Engineer: How does a small protein grip a site where an exposed strand edge offers backbone hydrogen bonds, and hydrophobic side chains lie among histidines and arginines? The target is an IS200/IS605 family transposase from Candidatus Roizmanbacteria, possibly one domain of it.

The target sequence is MNNKYKRLSHSVWLCTYHIVFCPKYRYGILEGKSEVFVRNQLYKLCGQKDQMAIEEINIQPDHVHLILSIPPKYSVSETMGYLKGKVAVRLFENQKELTRRYWGRHLWARGYCVSTVGLDEDKIKKYVKWQQQKEQQG

The starting minibinder, of 83 residues, is EEIEEEADDDGMRIFILGEEKIKVKDDDDDDDDNKLIKVTVFVLTPSGAGFNIEMVYDDDDDDDEKERWFELALLLAKLMDKQ

Analyst: Every structure and outcome here comes from computation, and none from measurement. At the start, the binder's fourth strand pairs with the target's edge, Glu54 and Val56 bonding to the backbone of target Val114 and Tyr112. The binder's helix lays Trp69, Leu72, Leu76 and Met80 across the neighbouring surface, while binder Asp32, Leu36 and Asp58 gather around target Arg110.

Engineer: With that as the working design, what does p.Asp28Asn + p.Asp58Gln + p.Leu76Asn do to the binder?

Analyst: It is predicted to be severely damaging, and the mutant cannot be placed reliably on the target. Binder Leu76 originally covers target His18, Val20, Cys113 and Val114, Asp58 pairs with target Arg110, and loop residue Asp28 only grazes target Gly85. A polar amide on that largely hydrophobic patch is a plausible cause, though removing the charge pair may contribute.

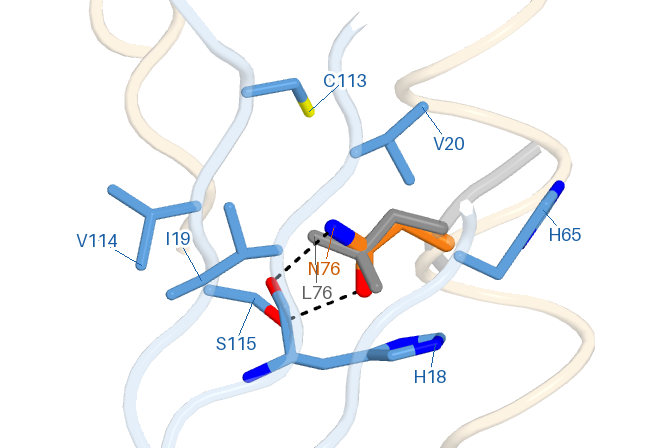
The p.Leu76Asn edit, old side chain gray and new orange, with target residues including His18, Val20, Cys113 and Val114 in blue. The close-ups each come from a single predicted structure, whose polar contacts are dashed; the description keeps to bonds found in a majority of the models.

Engineer: What about p.Leu44Phe + p.Glu54Trp + p.Leu79Met?

Analyst: The modelled interaction gets weaker. On the binder's third strand, Phe44 newly reaches target Val128. Trp54 keeps the backbone pairing and adds contact with target Tyr17, Val114 and Thr116, and Met79 rests on target His65 as leucine does. Binder Asp58, however, stops lying against target Arg110. Added contacts evidently guarantee no gain, and no single edit can be blamed.

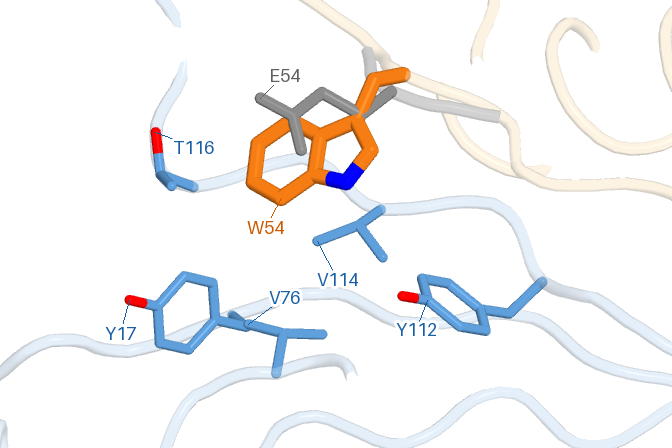
The p.Glu54Trp edit beside target Tyr17, Val114 and Thr116.

Engineer: And p.Met55Ala alone, on the fourth strand?

Analyst: That is predicted to be harmful. Methionine lies against target Cys113, whereas alanine only skims it and target Tyr112. The long nonpolar side chain probably fills space that a methyl group leaves empty.

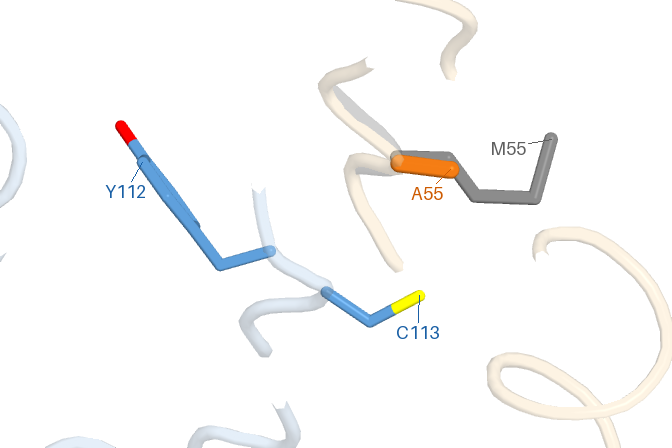
The p.Met55Ala edit near target Tyr112 and Cys113, with the old binder overlaid on the new pose.

Engineer: How does p.Asn34Trp + p.Met55Ile + p.Met80Asn fare?

Analyst: This mutant has a weaker modelled interaction. Loop residue Trp34 gains contact with target Arg110, and Ile55 still meets target Cys113. Where binder Met80 nestles against target His18 and Ser115, asparagine hydrogen bonds to both and stays against the histidine. Those bonds may not repay the cost of shedding water, but the other edits could equally be responsible.

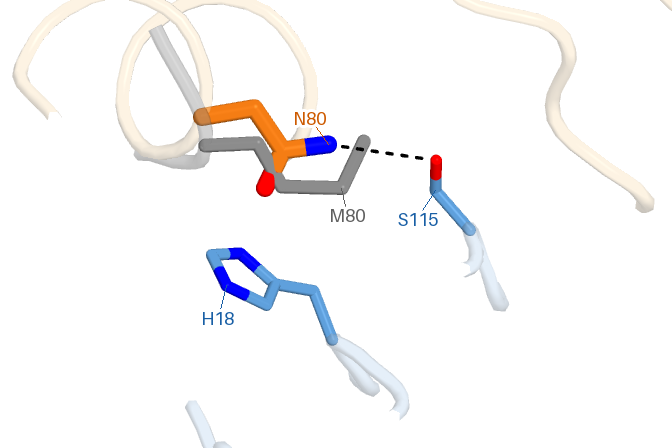
The p.Met80Asn edit with target His18 and Ser115, the old binder overlaid on the new pose.

Engineer: What happens with p.Met55Glu?

Analyst: The modelled interaction gets much weaker. Glutamate still lies against target Cys113, so reach alone is insufficient. Since it fares worse than alanine, partly burying a charge here seems to cost more than leaving a gap.

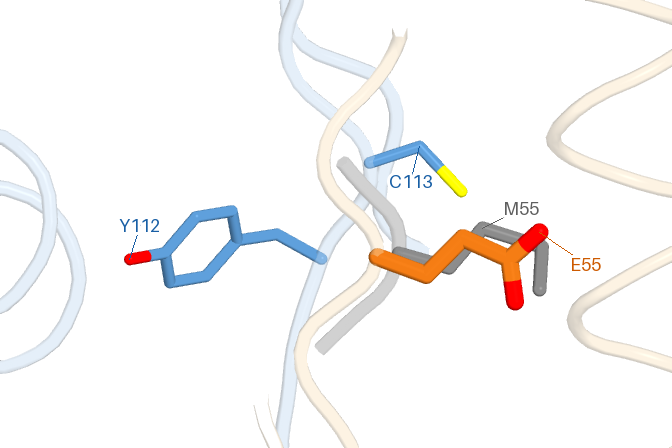
The p.Met55Glu edit beside target Tyr112 and Cys113.

Engineer: What does p.Val24Gln do in its loop?

Analyst: It is predicted to be harmless, without benefit. Valine's faint touch on target Ser77 becomes a hydrogen bond, perhaps worth little more than a bond to water. The working design keeps valine.

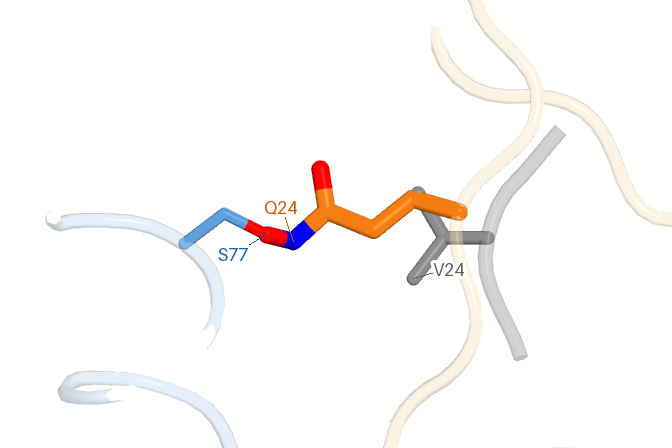
The p.Val24Gln edit next to target Ser77.

Engineer: And p.Leu36Ile + p.Arg68Phe + p.Leu75Ser?

Analyst: Together they are predicted to be damaging. Ile36 retains contact with target Arg110. On the helix, Phe68 meets target Cys22 and Arg26 in place of Tyr25 and Arg26. Ser75 trades leucine's contact with target His63 for a hydrogen bond to target His65, while binder Leu72 picks up His63. Losing nonpolar bulk at binder position 75 may matter, but this mutant does not isolate it.

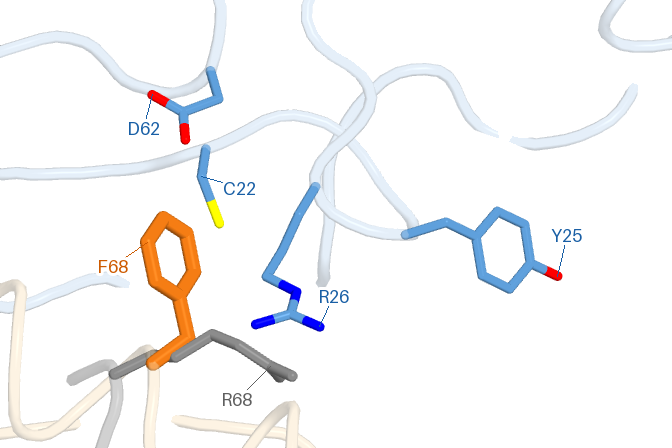
The p.Arg68Phe edit among target Cys22, Tyr25, Arg26 and Asp62.

Engineer: What comes of p.Phe15Tyr + p.Asp58Ser + p.Leu75Arg?

Analyst: A far weaker modelled interaction. On the second strand, Tyr15 loses phenylalanine's contact with target Trp130. Ser58 gives up the salt bridge to target Arg110, and Arg75 hardly reaches target His63. New contacts from binder Asn52 and Glu54 to target Thr116 do not compensate. Removing an acid and adding a base plausibly suits this arginine-bearing surface poorly.

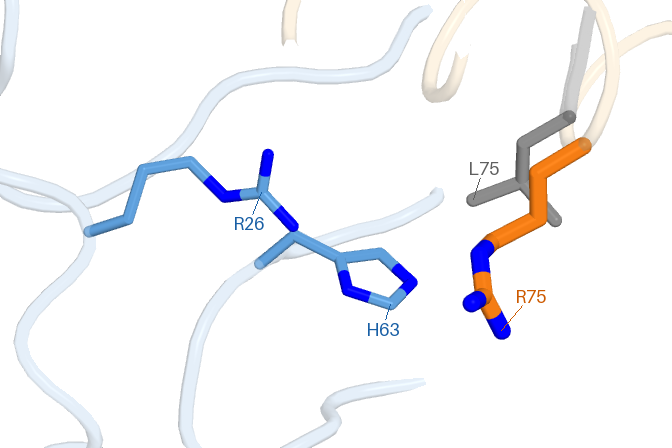
The p.Leu75Arg edit with target Arg26 and His63.

Engineer: How about p.Glu65Phe, on the helix?

Analyst: It is predicted to be tolerated, with no net gain. Glutamate brushes target Tyr25, while phenylalanine settles against target Lys24 and Ala109. The pose shifts, and binder Asp61, Arg68 and Trp69 gain contacts with target Lys24, Asp62 and Cys22 respectively. The contacts do not explain why nothing improves, and the edit is not kept.

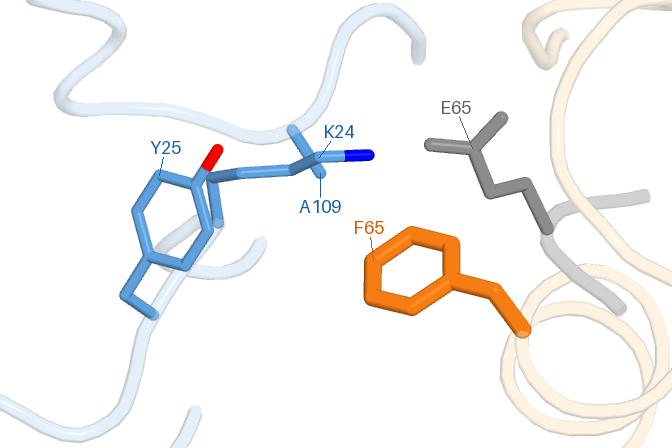
The p.Glu65Phe edit near target Lys24, Tyr25 and Ala109.

Engineer: What is the prediction for p.Arg13Val + p.Leu72Asp + p.Gln83Phe?

Analyst: It is predicted to be very harmful, leaving no trustworthy bound arrangement. In the working design, Leu72 sits against target Val20, Cys22 and Arg26, Arg13 hydrogen bonds to target Gln131, and terminal Gln83 makes only glancing contact. Burying aspartate in the leucine's place is the likeliest problem, although the effects cannot be separated.

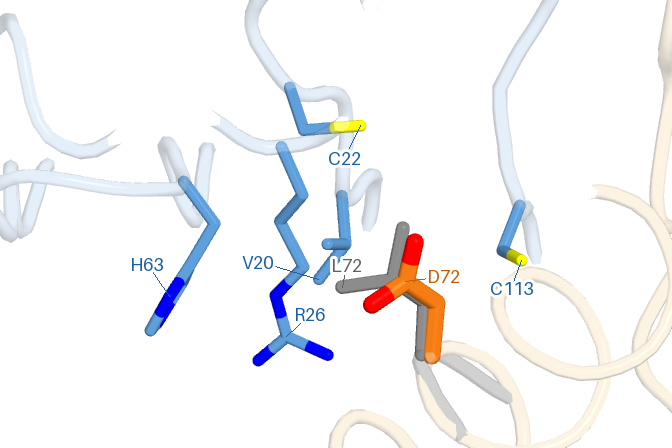
The p.Leu72Asp edit near target Val20, Cys22 and Arg26, with the mutant overlaid on the earlier pose.

Engineer: And p.Leu79Ser?

Analyst: The modelled interaction is essentially unchanged. Serine keeps only a trace of leucine's contact with target His65, the pose shifts, and binder Leu72 gains target His63. Either leucine contributes little here or the adjustment makes up for it. The working design retains Leu79.

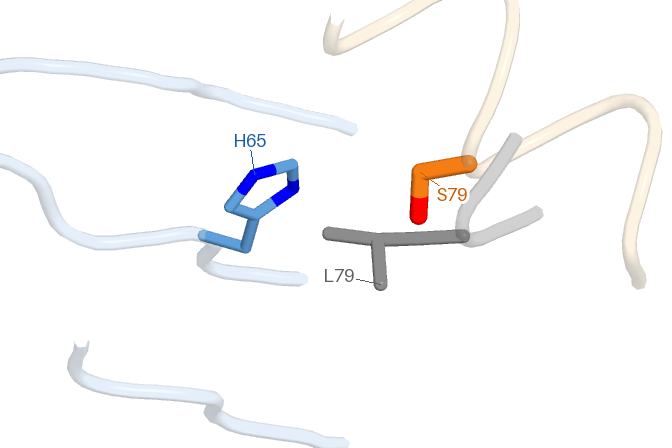
The p.Leu79Ser edit beside target His65.

Engineer: Where does p.Leu36Tyr + p.Asn52Gln + p.Trp69Tyr lead?

Analyst: To a weaker modelled interaction. Tyr36 scarcely meets target Arg110, while Gln52 preserves the backbone hydrogen bond to target Ser115. Binder Trp69 spans target Gly111, Tyr112 and Cys113, but tyrosine holds only Gly111, with a hydrogen bond to its backbone. The smaller ring's reduced coverage may be costly, as may the looser contact at the target arginine.

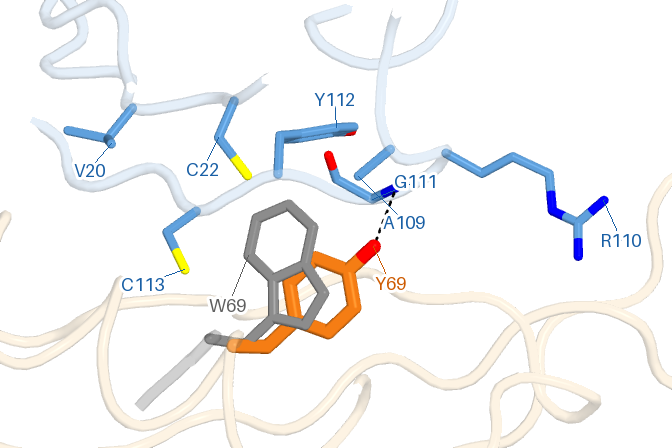
The p.Trp69Tyr edit with target residues including Gly111, Tyr112 and Cys113.

Engineer: What about p.Ile16Leu, on the second strand?

Analyst: That swap is predicted to be neutral and is not adopted. Neither side chain makes lasting contact with the target, which fits the result.

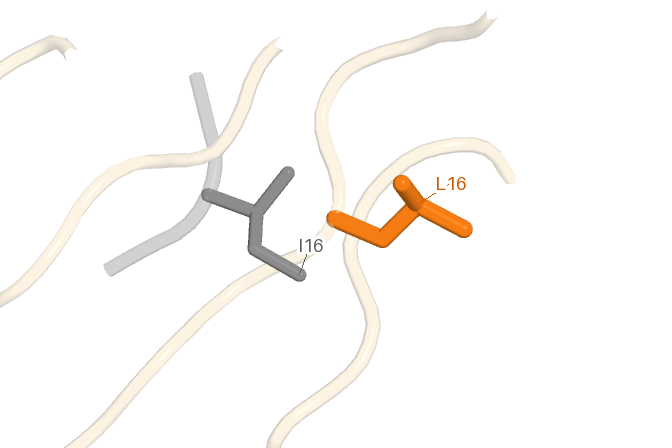
The p.Ile16Leu edit, with no target residue near enough to draw.

Engineer: And the loop edit p.Asp32Gln?

Analyst: It is predicted to be harmless. The salt bridge from this position to target Arg110 disappears, as does binder Phe42's contact with target Ile124. The loop's charge pair seems dispensable, perhaps because binder Asp58 also pairs with that arginine. The working design is still the starting sequence.

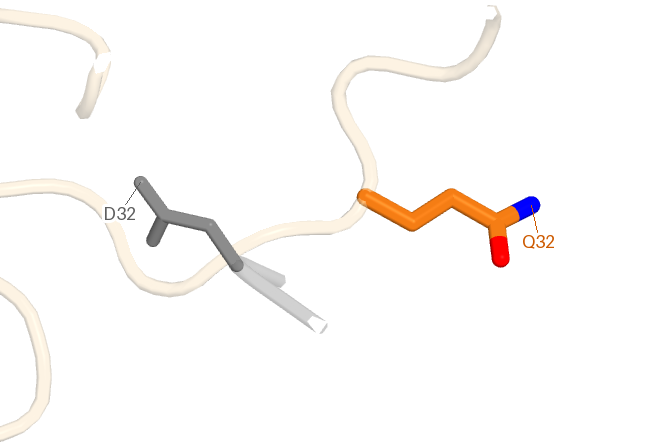
The p.Asp32Gln edit, with the old binder overlaid on the new pose and no target residue in range.

Engineer: What does p.Leu36Phe do?

Analyst: The modelled interaction gets stronger, and this mutant becomes the working design. From the third strand, phenylalanine lies against target Arg110 as leucine does, and binder Trp69 now reaches that arginine too. A flat ring may fit arginine's chain and planar charged group better. Being aromatic may not suffice, since tyrosine here, alongside other edits, makes little contact.

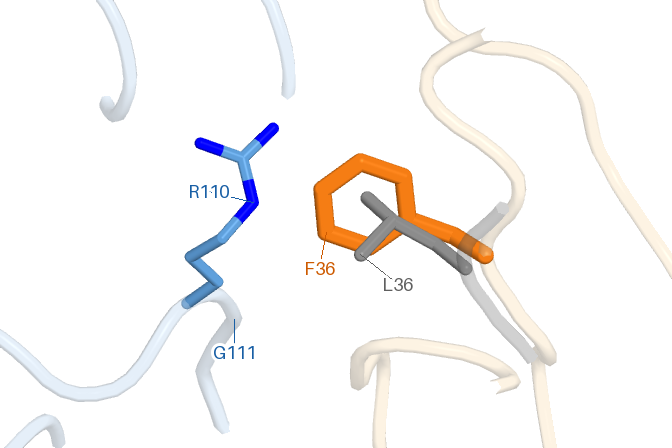
The p.Leu36Phe edit beside target Arg110 and Gly111.

Engineer: On that background, how does p.Lys78Ser fare?

Analyst: The modelled interaction holds steady. Neither residue at this helix position engages the target consistently. Binder Asn52 gains a backbone hydrogen bond with target Thr116, without evident benefit, so lysine stays.

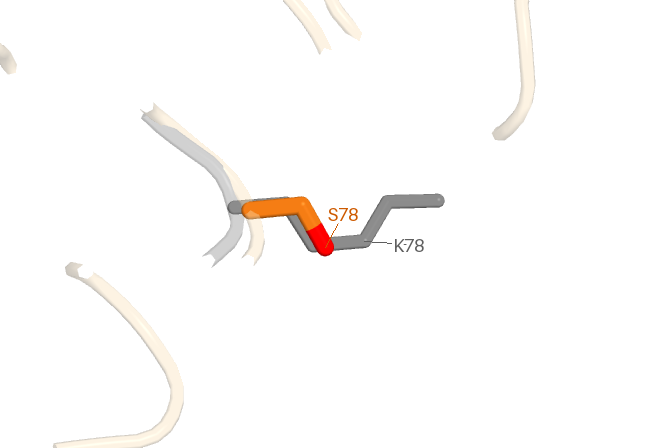
The p.Lys78Ser edit, with no target residue close enough to show.

Engineer: And p.Asp27Gly?

Analyst: It is predicted to be tolerated, but no better. Aspartate has no stable partner on the target, and with glycine the loop merely skirts target Met80, Gly81, Lys84 and Gly85. Such light contact probably adds little, and the edit is left behind.

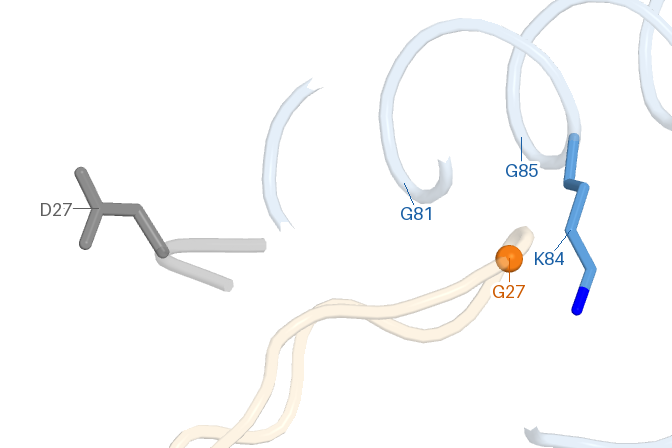
The p.Asp27Gly edit near target Gly81, Lys84 and Gly85, with the old binder overlaid on the new pose.

Engineer: What happens with p.Val24Leu + p.Arg68Met + p.Leu79Tyr?

Analyst: The combination is predicted to be advantageous and joins the working design. Leu24 turns a faint touch on target Ser77 into firm contact. Met68 lies against target Cys22 and Arg26, replacing an arginine that rests on target Tyr25 and perhaps easing repulsion between positive charges. Tyr79 keeps target His65, adds contact with His63, and hydrogen bonds to target Asn58 and His63. A ring tipped with a hydroxyl plausibly suits that polar patch, but the credit belongs to the set.

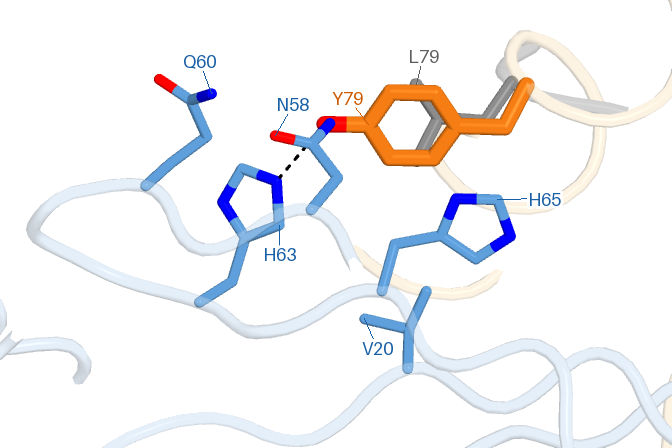
The p.Leu79Tyr edit among target residues including Asn58, His63 and His65.

Engineer: Which design comes out best overall?

Analyst: The one carrying p.Val24Leu + p.Leu36Phe + p.Arg68Met + p.Leu79Tyr. Its interface is confidently predicted, and its modelled interaction is stronger than the starting design's.

Its sequence is EEIEEEADDDGMRIFILGEEKIKLKDDDDDDDDNKFIKVTVFVLTPSGAGFNIEMVYDDDDDDDEKEMWFELALLLAKYMDKQ

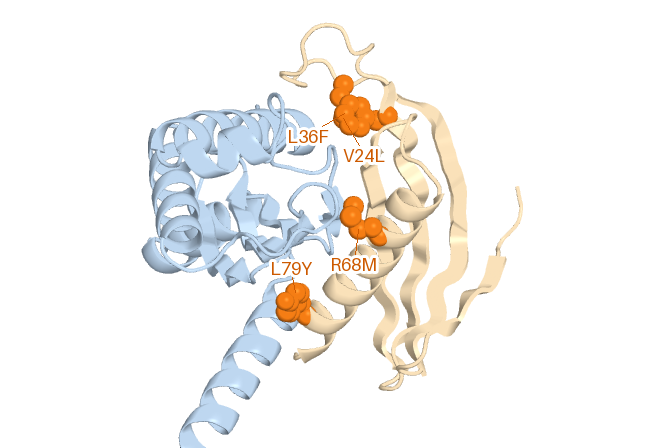
The final complex, with the target pale blue, the binder pale orange and side chains that differ from the start as orange spheres.

Engineer: So what does this target want from a binder?

Analyst: The predictions favor a strand that pairs through binder positions 52, 54 and 56 with the target's edge from Tyr112 to Ser115, with a long, uncharged methionine at binder position 55 against target Cys113. Beside it they favor a hydrophobic helix face of Trp69, Leu72, Leu75, Leu76 and Met80, although the evidence for each comes from contacts and combined edits.

At target Arg110, they favor binder Phe36, the only gain traced to a single edit, and probably the acidic Asp58. Binder Leu24, Met68 and Tyr79 are favored as a group, offering nonpolar contact at target Ser77 and Cys22 and a hydrogen-bonding ring at target His63.

They disfavor alanine or glutamate at binder position 55 and, less certainly, polar or charged replacements on the hydrophobic helix face, a smaller ring at 69, or loss of the acid at 58. Extra contacts around the rim are not by themselves expected to strengthen binding.